The target was alkylmercury lyase from Actinomycetota.

Target sequence: MTIELLYFEGCPSRTVARDNLAQALELAGCPGRPVELVEVLTDEHAAALAFPGSPTLRLDGRDLFEHQEVSGLACRLYPTPQGLAGAPTVEQLVDALTPAA

Starting antibody Fv, numbered sequentially along each chain: VH: DVQLQESGPSLVKPSQTLSLTCSVTGDSVRVGSKSWIRKFPGNRLEYMGYVSVTGTAYYNPSLKSRISITRDTSKNQYYLDLNSVTTEDTATYYCANSKLRYWGQGTLVTVSA VL: DIVLTQSPATLSVTPGNSVSLSCRASQSVLSYLHWYQQKSHESPRLLIKYASTLESGIPSRFSGSGSGTDFTLSINSVETEDFGMYFCQQSLNYPYTFGGGTKLEIK

Structure prediction before any mutation:
Amino acid sequence: MTIELLYFEGCPSRTVARDNLAQALELAGCPGRPVELVEVLTDEHAAALAFPGSPTLRLDGRDLFEHQEVSGLACRLYPTPQGLAGAPTVEQLVDALTPAA
Amino acid sequence: DVQLQESGPSLVKPSQTLSLTCSVTGDSVRVGSKSWIRKFPGNRLEYMGYVSVTGTAYYNPSLKSRISITRDTSKNQYYLDLNSVTTEDTATYYCANSKLRYWGQGTLVTVSA
Amino acid sequence: DIVLTQSPATLSVTPGNSVSLSCRASQSVLSYLHWYQQKSHESPRLLIKYASTLESGIPSRFSGSGSGTDFTLSINSVETEDFGMYFCQQSLNYPYTFGGGTKLEIK
């Protein structure tokens, strides 16, 4: 089980995403599970990673959230009950991490 | 495999509270957020709301004064309460996961005097 | 709430022919638009997620296209098991909303 957080330094939500992911992992029964941070530096790097924007969270190479097939050094938005946000909520992350939930 | 199943009364009188249970079987290690959706006669679907893994809920504003969605994680059960029903609440009620990929089979509730 | 308008309301087709079903949103939903099939006495079945991504286990004769406000579900060479109701659903804004459906029936 490999968990990655892909990010572009120009987007502010990396810390929120990391903190929410850590909290979600604890609730999903995986406390302290290592998360690999992957900085995306160039458009070529974004294309090679199929990086749809910052932040992106992956489990075993698969994006935890569905998205358009777009890549680039851009900020990613997530629909939440409170509107579009720069990171998924803790609850959305638990749902994405929970098998067959 | 994960299975969702709705249960509860099939007939409710006007002004009463409609109460349904969604039972989740299969994988019980962690149970994610669950939504309630209803389908009216004439094939109109309405998203009613959800309860999250932390116990917080979202309610469609059209229902918020009448609706309560709760859970009991020890039983893997999720509950819908809809207060003060009228004949317009006659519908097939479904529970589903947060992504609306897995749905229960649905239960028809008729509101009639 | 975002209103999804599906057309036509009913579509009659001979098996083997291809069809397209339309879903139009009252405001942009980006690509947060999904398609479901519901046959008589069954629960909705997810076919297409995020406008164009085929759900696992769904036949390749189904495809989706569009973004923003105009979306299309296409069924290439309709089979007899394809008859039933088709709904679009948006997940950009809460509450989630569904289109009114298109009934696909045998001609």
């Amino acid at each position: 089980m490999t968990i990655e957080l892909l990010y572009f330094e120009g987007c502010p939500s990396r810390t929120v995403a990391r903190d929410n992911l850590a909290q979600a992992l604890e609730l999903a029964g995986c406390p302290g599970r290592p998360v690999e941070l992957v900085e995306v530096l160039t458009d070529e790097h974004a294309a090679a990673l199929a990086f749809p924007g910052s932040p992106t969270l992956r489990l075993d190479g698969r994006d935890l959230f569905e998205h358009q097939e777009v890549s680039g050094l851009a900020c990613r938005l997530y629909p939440t009950p409170q509107g579009l946000a720069g990171a998924p909520t803790v609850e959305q992350l638990v749902d994405a991490l929970t098998p067959a939930a | 495999d994960v299975q969702l199943q709705e249960s509860g009364p099939s007939l409710v009188k006007p002004s009463q509270t409609l109460s349904l249970t969604c039972s989740v079987t299969g994988d019980s290690v962690r149970v994610g957020s669950k939504s309630w959706i209803r389908k009216f006669p004439g094939n109109r679907l309405e998203y009613m709301g959800y309860v999250s893994v932390t116990g917080t809920a979202y309610y469609n504003p059209s229902l918020k004064s009448r609706i309560s969605i709760t859970r009991d994680t020890s039983k893997n059960q999720y509950y819908l309460d809809l207060n003060s029903v009228t004949t317009e609440d006659t519908a097939t009620y479904y529970c589903a996961n947060s992504k609306l990929r897995y749905w229960g089979q649905g239960t028809l509730v008729t509101v009639s005097a | 709430d975002i209103v999804l308008t599906q057309s036509p309301a009913t579509l009659s087709v001979t098996p083997g022919n291809s069809v397209s079903l339309s879903c139009r949103a009252s405001q942009s939903v980006l690509s947060y638009l999904h398609w479901y099939q519901q046959k008589s006495h069954e629960s909705p079945r997810l076919l297409i997620k995020y406008a164009s991504t085929l759900e696992s286990g769904i036949p390749s004769r189904f495809s989706g296209s569009g973004s923003g406000t105009d979306f299309t579900l296409s069924i290439n060479s309709v089979e007899t098991e394809d008859f039933g109701m088709y709904f679009c659903q948006q997940s950009l804004n809460y509450p989630y909303t569904f289109g009114g459906g298109t009934k696909l029936e045998i001609k």

All structures and binding effects described here were computed, and would need to be confirmed by experiment.

## Step 1: Heavy-chain Arg30→Phe

Heavy-chain Arg30, in CDR-H1, lay against target Ala28. Its swap to phenylalanine was predicted to be neutral, and the starting design remained the parent, the design on which further swaps were made. The ring rested on target Thr98 instead, apparently trading one contact for another of similar value.

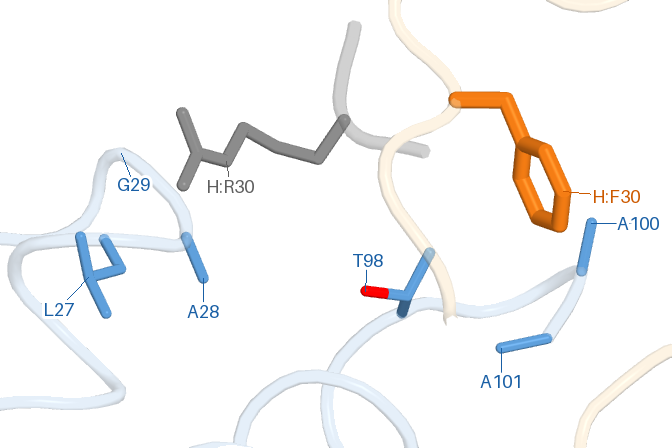
Heavy-chain Arg30→Phe near target Ala28 and Thr98, with the old side chain in gray, the new one in orange and target residues in blue. Only one of the repeated predictions is pictured each time, with dashes for its possible hydrogen bonds; only those that persist from model to model count as bonds in the text.

## Step 2: Heavy-chain Val53→Tyr

In CDR-H2, heavy-chain Val53 made a hydrophobic contact with target Val94. Tyrosine here was expected to reduce affinity and was not kept. The variant could not be placed reliably, but a large aromatic ring may not fit a space suited to valine.

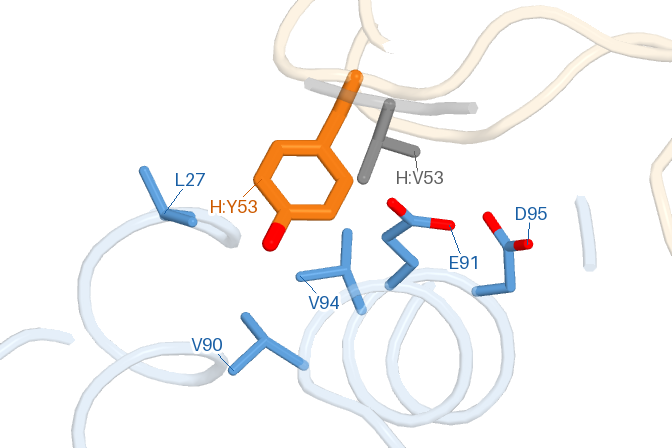
Heavy-chain Val53→Tyr beside target Glu91, Val94 and Asp95.

## Step 3: Heavy-chain Val31→Leu

Leucine replaced heavy-chain Val31, a CDR-H1 residue that only grazed target Thr98. The swap was predicted to be neutral, so valine stayed. Leu31 packed against Thr98 and formed a backbone hydrogen bond to it, but light-chain Lys49 lost its packing against target Glu66, perhaps offsetting the gain.

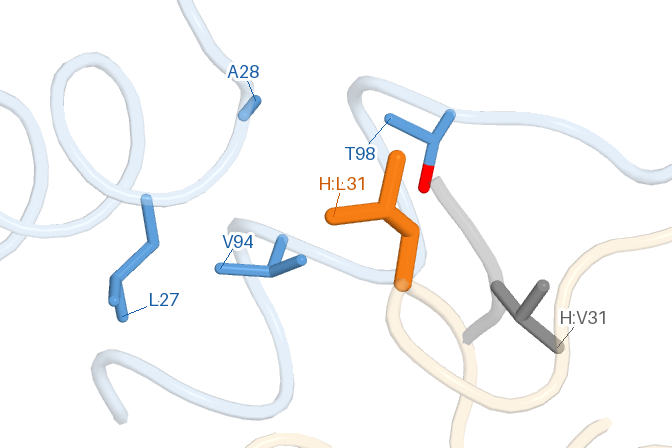
Heavy-chain Val31→Leu with target Ala28, Val94 and Thr98.

## Step 4: Heavy-chain Ser52→Asn

Heavy-chain Ser52 of CDR-H2 sat against target Glu91. Asparagine was predicted to be deleterious, and the parent was retained. No dependable pose emerged; although the amide can donate hydrogen bonds, it may be too bulky this close to the glutamate.

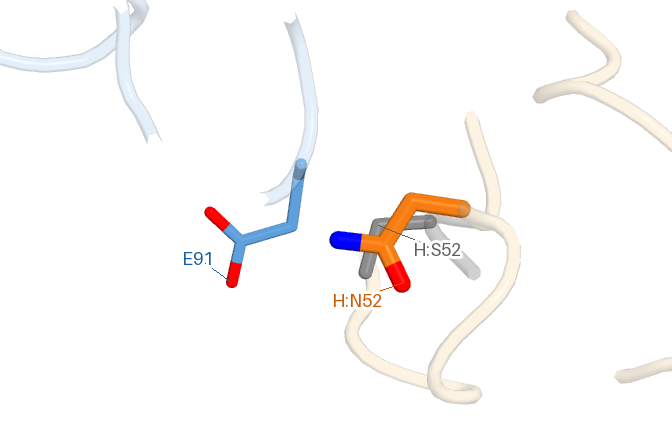
Heavy-chain Ser52→Asn next to target Glu91.

## Step 5: Heavy-chain Val53→His

This step put histidine in place of heavy-chain Val53, the neighbor of target Val94. It was expected to reduce affinity and was discarded. Its contacts were uncertain, but together with tyrosine it suggested that larger, more polar rings suit this site less well than a compact aliphatic group.

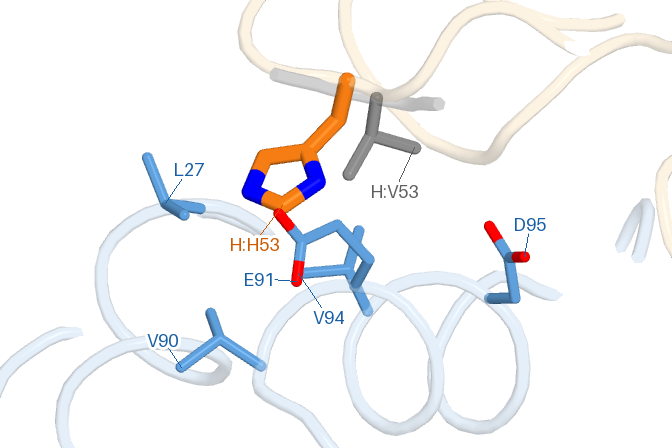
Heavy-chain Val53→His beside target Glu91, Val94 and Asp95.

## Step 6: Heavy-chain Asp27→Met

Heavy-chain Asp27, in CDR-H1, had only marginal contact with target Pro99. The swap to methionine was predicted to be deleterious and was not carried forward. The pose was uncertain, and so slight an original contact did not explain the result.

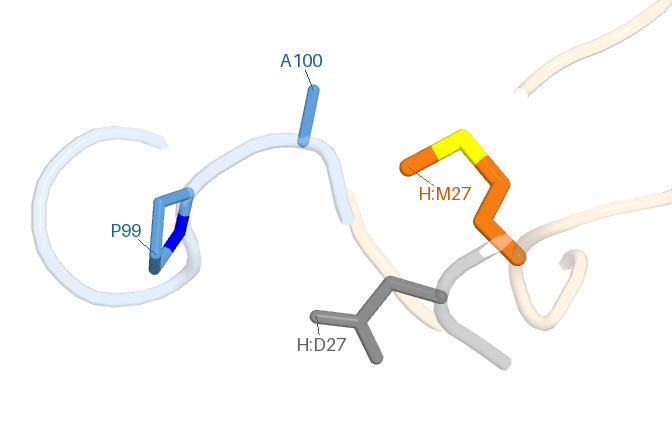
Heavy-chain Asp27→Met near target Pro99 and Ala100.

## Step 7: Light-chain Tyr32→Trp

Light-chain Tyr32 of CDR-L1 rested on target Pro79 and hydrogen-bonded to the backbone of target Leu77. Tryptophan was expected to reduce affinity, leaving the parent unchanged. With no reliable structure, one could only infer that the indole was too large to sit well against the proline.

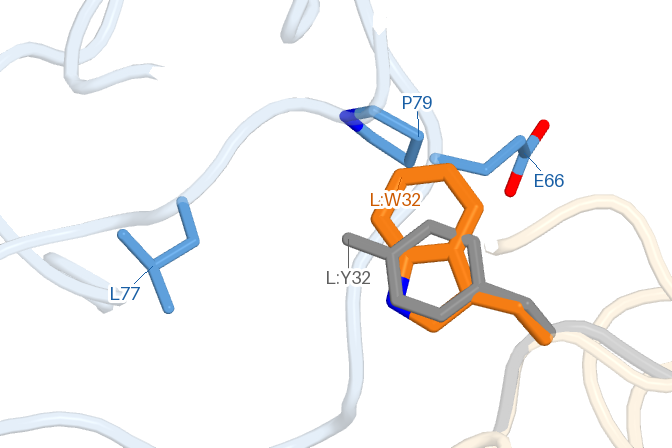
Light-chain Tyr32→Trp with target Glu66, Leu77 and Pro79.

## Step 8: Heavy-chain Gly32→Asp

Aspartate replaced heavy-chain Gly32, which brushed target Asp95 and Thr98 from CDR-H1. The swap was predicted to be deleterious and was dropped. Its pose was unresolved, but a new carboxylate could repel Asp95, and the loop might also depend on glycine's small size or flexibility.

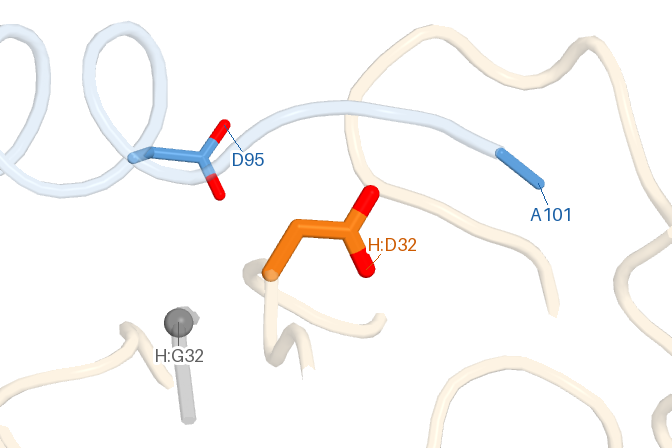
Heavy-chain Gly32→Asp near target Asp95 and Ala101.

## Step 9: Light-chain Tyr50→Trp

Light-chain Tyr50, in CDR-L2, lay against target Glu66. Tryptophan was expected to enhance affinity, and this variant became the parent.

The indole spanned target Glu66, His67 and Gln68, and the binding pose shifted. Heavy-chain Ser52 gained a hydrogen bond to target Glu91, while heavy-chain Val53 and Lys99 came to rest on target Asp95 and Glu66, respectively. Light-chain framework residue Lys49 lost both its packing and its salt bridge with Glu66. Broader coverage of this target loop, with the new heavy-chain contacts, probably outweighed that loss.

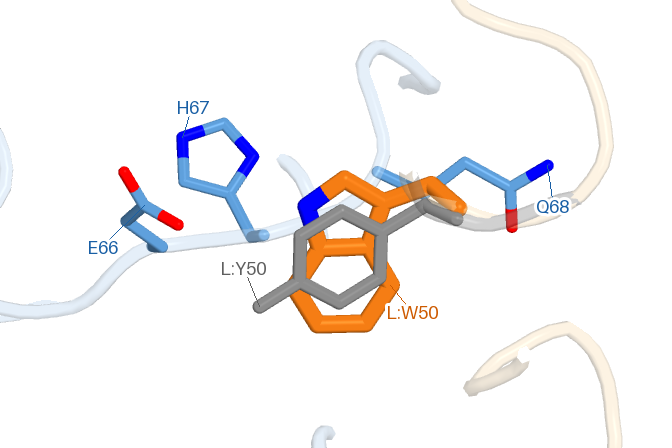
Light-chain Tyr50→Trp with target Glu66, His67 and Gln68, the old binder superposed on the new pose.

## Step 10: Heavy-chain Ser33→Pro

Heavy-chain Ser33 of CDR-H1 hydrogen-bonded to target Asp95 through both backbone and side chain. Proline was predicted to be beneficial and joined light-chain Trp50 in the parent. It gave up those bonds and simply packed against Asp95. Because proline restricts the backbone, it may have held the loop in a shape suited to binding, an effect that contacts alone would not reveal.

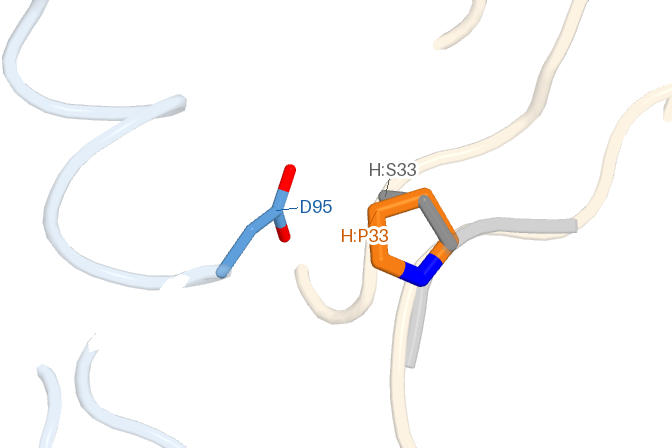
Heavy-chain Ser33→Pro beside target Asp95.

## Step 11: Heavy-chain Ser52→Asp

In this parent, heavy-chain Ser52 both touched and hydrogen-bonded to target Glu91. Aspartate was predicted to be strongly deleterious and was rejected. No trustworthy pose was obtained, but replacing a hydrogen-bond donor with a negative charge beside Glu91 probably caused repulsion, on top of the crowding suspected for asparagine.

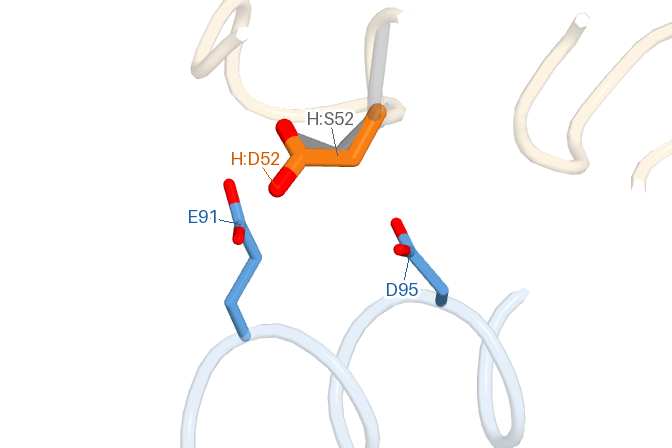
Heavy-chain Ser52→Asp with target Glu91 and Asp95, the variant superposed on the parent's pose.

## Step 12: Light-chain Tyr32→Phe

This swap removed the hydroxyl from light-chain Tyr32, which contacted target Pro79 and hydrogen-bonded to the target's Leu77 backbone. It was expected to enhance affinity and entered the parent. Phe32 kept the Pro79 contact without the hydrogen bond, which may not have repaid the cost of taking the hydroxyl out of water. Given the tryptophan result, the site seemed to prefer a single nonpolar ring.

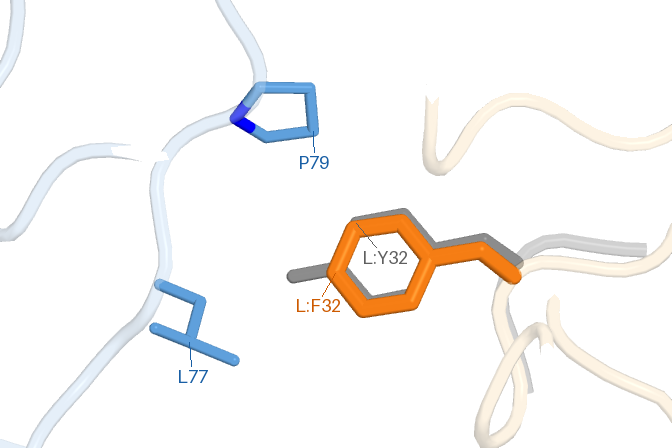
Light-chain Tyr32→Phe beside target Leu77 and Pro79.

## Step 13: Heavy-chain Pro33→Ser

Heavy-chain Pro33, lying against target Asp95, was changed back to serine. The reversal was predicted to be deleterious, so proline stayed. Serine recovered its hydrogen bonds to Asp95; heavy-chain Val31 gained contact with target Pro99, while heavy-chain Val53 lost contact with target Thr98. This supported the inference that loop shape and packing mattered more here than hydrogen bonding.

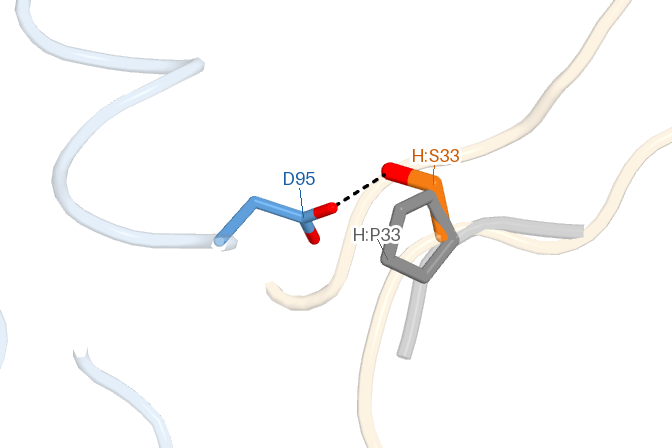
Heavy-chain Pro33→Ser beside target Asp95.

## Step 14: Light-chain Tyr94→Val

Light-chain Tyr94, in CDR-L3, extended across target Pro79, Thr80 and Pro81. Valine was expected to reduce affinity sharply and was not adopted. The variant could not be positioned with confidence, but its short side chain probably could not cover this proline-rich stretch as an aromatic face did.

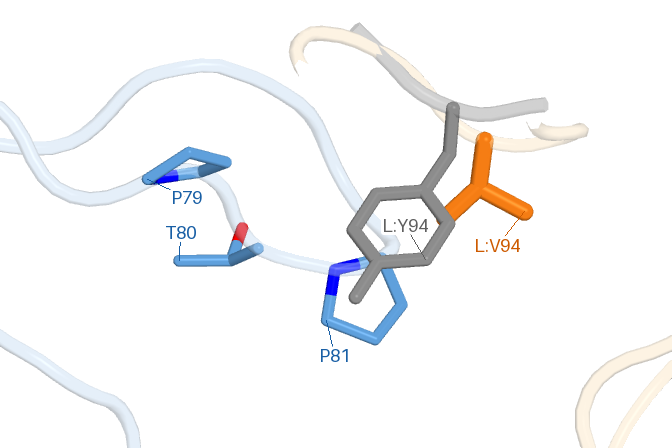
Light-chain Tyr94→Val with target Pro79, Thr80 and Pro81.

## Step 15: Light-chain Leu92→Ile

Light-chain Leu92 of CDR-L3 met target Leu84. Its isomer isoleucine was predicted to be neutral, and leucine was retained. The Leu84 contact persisted, suggesting that either aliphatic shape would serve. Heavy-chain Val31 gained packing against target Pro99 and heavy-chain Arg101 a salt bridge with target Glu66, without evident net benefit.

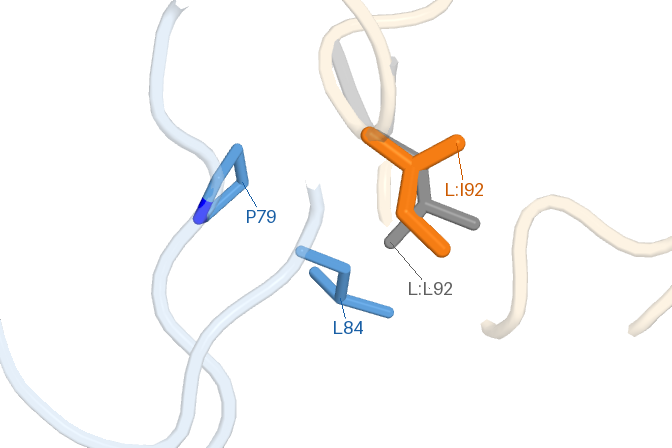
Light-chain Leu92→Ile near target Pro79 and Leu84.

## Step 16: Light-chain Leu30→His

Histidine replaced light-chain Leu30, a CDR-L1 residue that scarcely reached target Leu77. Affinity was expected to stay about the same, and the parent stood. His30 and light-chain Phe32 both gained packing against Leu77, and light-chain Ser31 against target Gln68. The contacts did not explain why these additions brought no advantage.

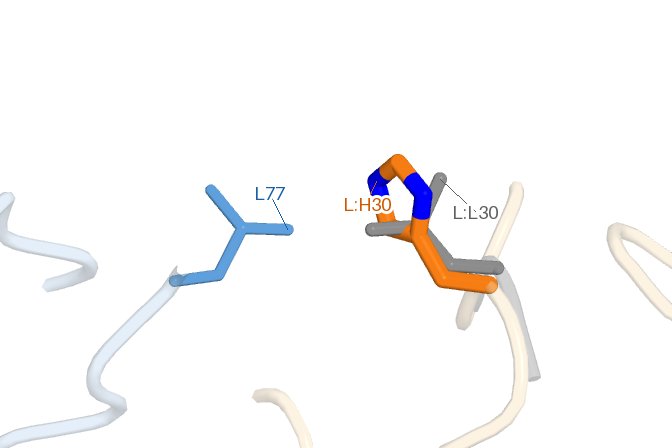
Light-chain Leu30→His next to target Leu77.

## The final design and the target's preferences

The best design combined light-chain Tyr50→Trp, heavy-chain Ser33→Pro and light-chain Tyr32→Phe. Together these swaps were expected to enhance affinity greatly over the starting design, and the interface was modelled with confidence.

Final sequence: VH: DVQLQESGPSLVKPSQTLSLTCSVTGDSVRVGPKSWIRKFPGNRLEYMGYVSVTGTAYYNPSLKSRISITRDTSKNQYYLDLNSVTTEDTATYYCANSKLRYWGQGTLVTVSA VL: DIVLTQSPATLSVTPGNSVSLSCRASQSVLSFLHWYQQKSHESPRLLIKWASTLESGIPSRFSGSGSGTDFTLSINSVETEDFGMYFCQQSLNYPYTFGGGTKLEIK

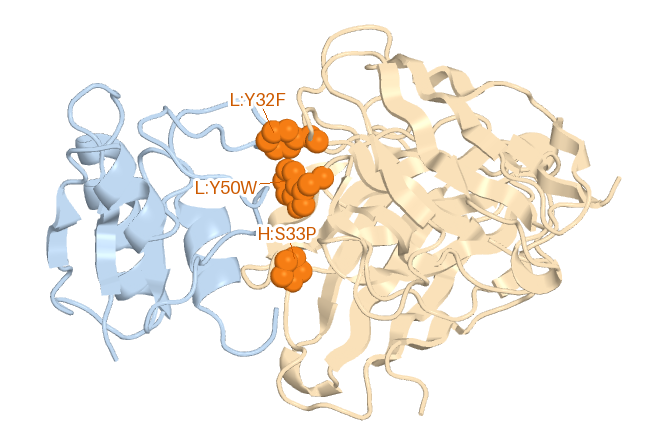
The whole final complex, with the target in pale blue, the binder in pale orange and side chains that differ from the start as orange spheres.

On the target's loops, the predictions favored aromatic side chains sized to each site. In the light chain, these were the broad Trp50 across target Glu66 to Gln68, the smaller Phe32 on target Pro79, and Tyr94 along target Pro79 to Pro81. Light-chain position 92 accepted leucine or isoleucine against target Leu84. Heavy-chain Tyr50 and Tyr58 also met target Pro81, although neither was varied.

On the target's acidic helix, they favored compact, uncharged heavy-chain residues. Ser52 and the untested Thr54 and Thr56 hydrogen-bonded to target Glu91, Val53 covered target Val94, Asp95 and the nearby Thr98, and Pro33 rested on target Asp95. Heavy-chain Gly32 added a backbone-to-backbone hydrogen bond with target Ala100.

The predictions argued most strongly against aspartate at heavy-chain position 52 and against shrinking light-chain Tyr94 to valine. They also disfavored tryptophan at light-chain position 32 and, in the heavy chain, methionine at 27, aspartate at 32, asparagine at 52, and tyrosine or histidine at 53. Overall, they favored well-fitted packing, even where it cost a hydrogen bond or a salt bridge.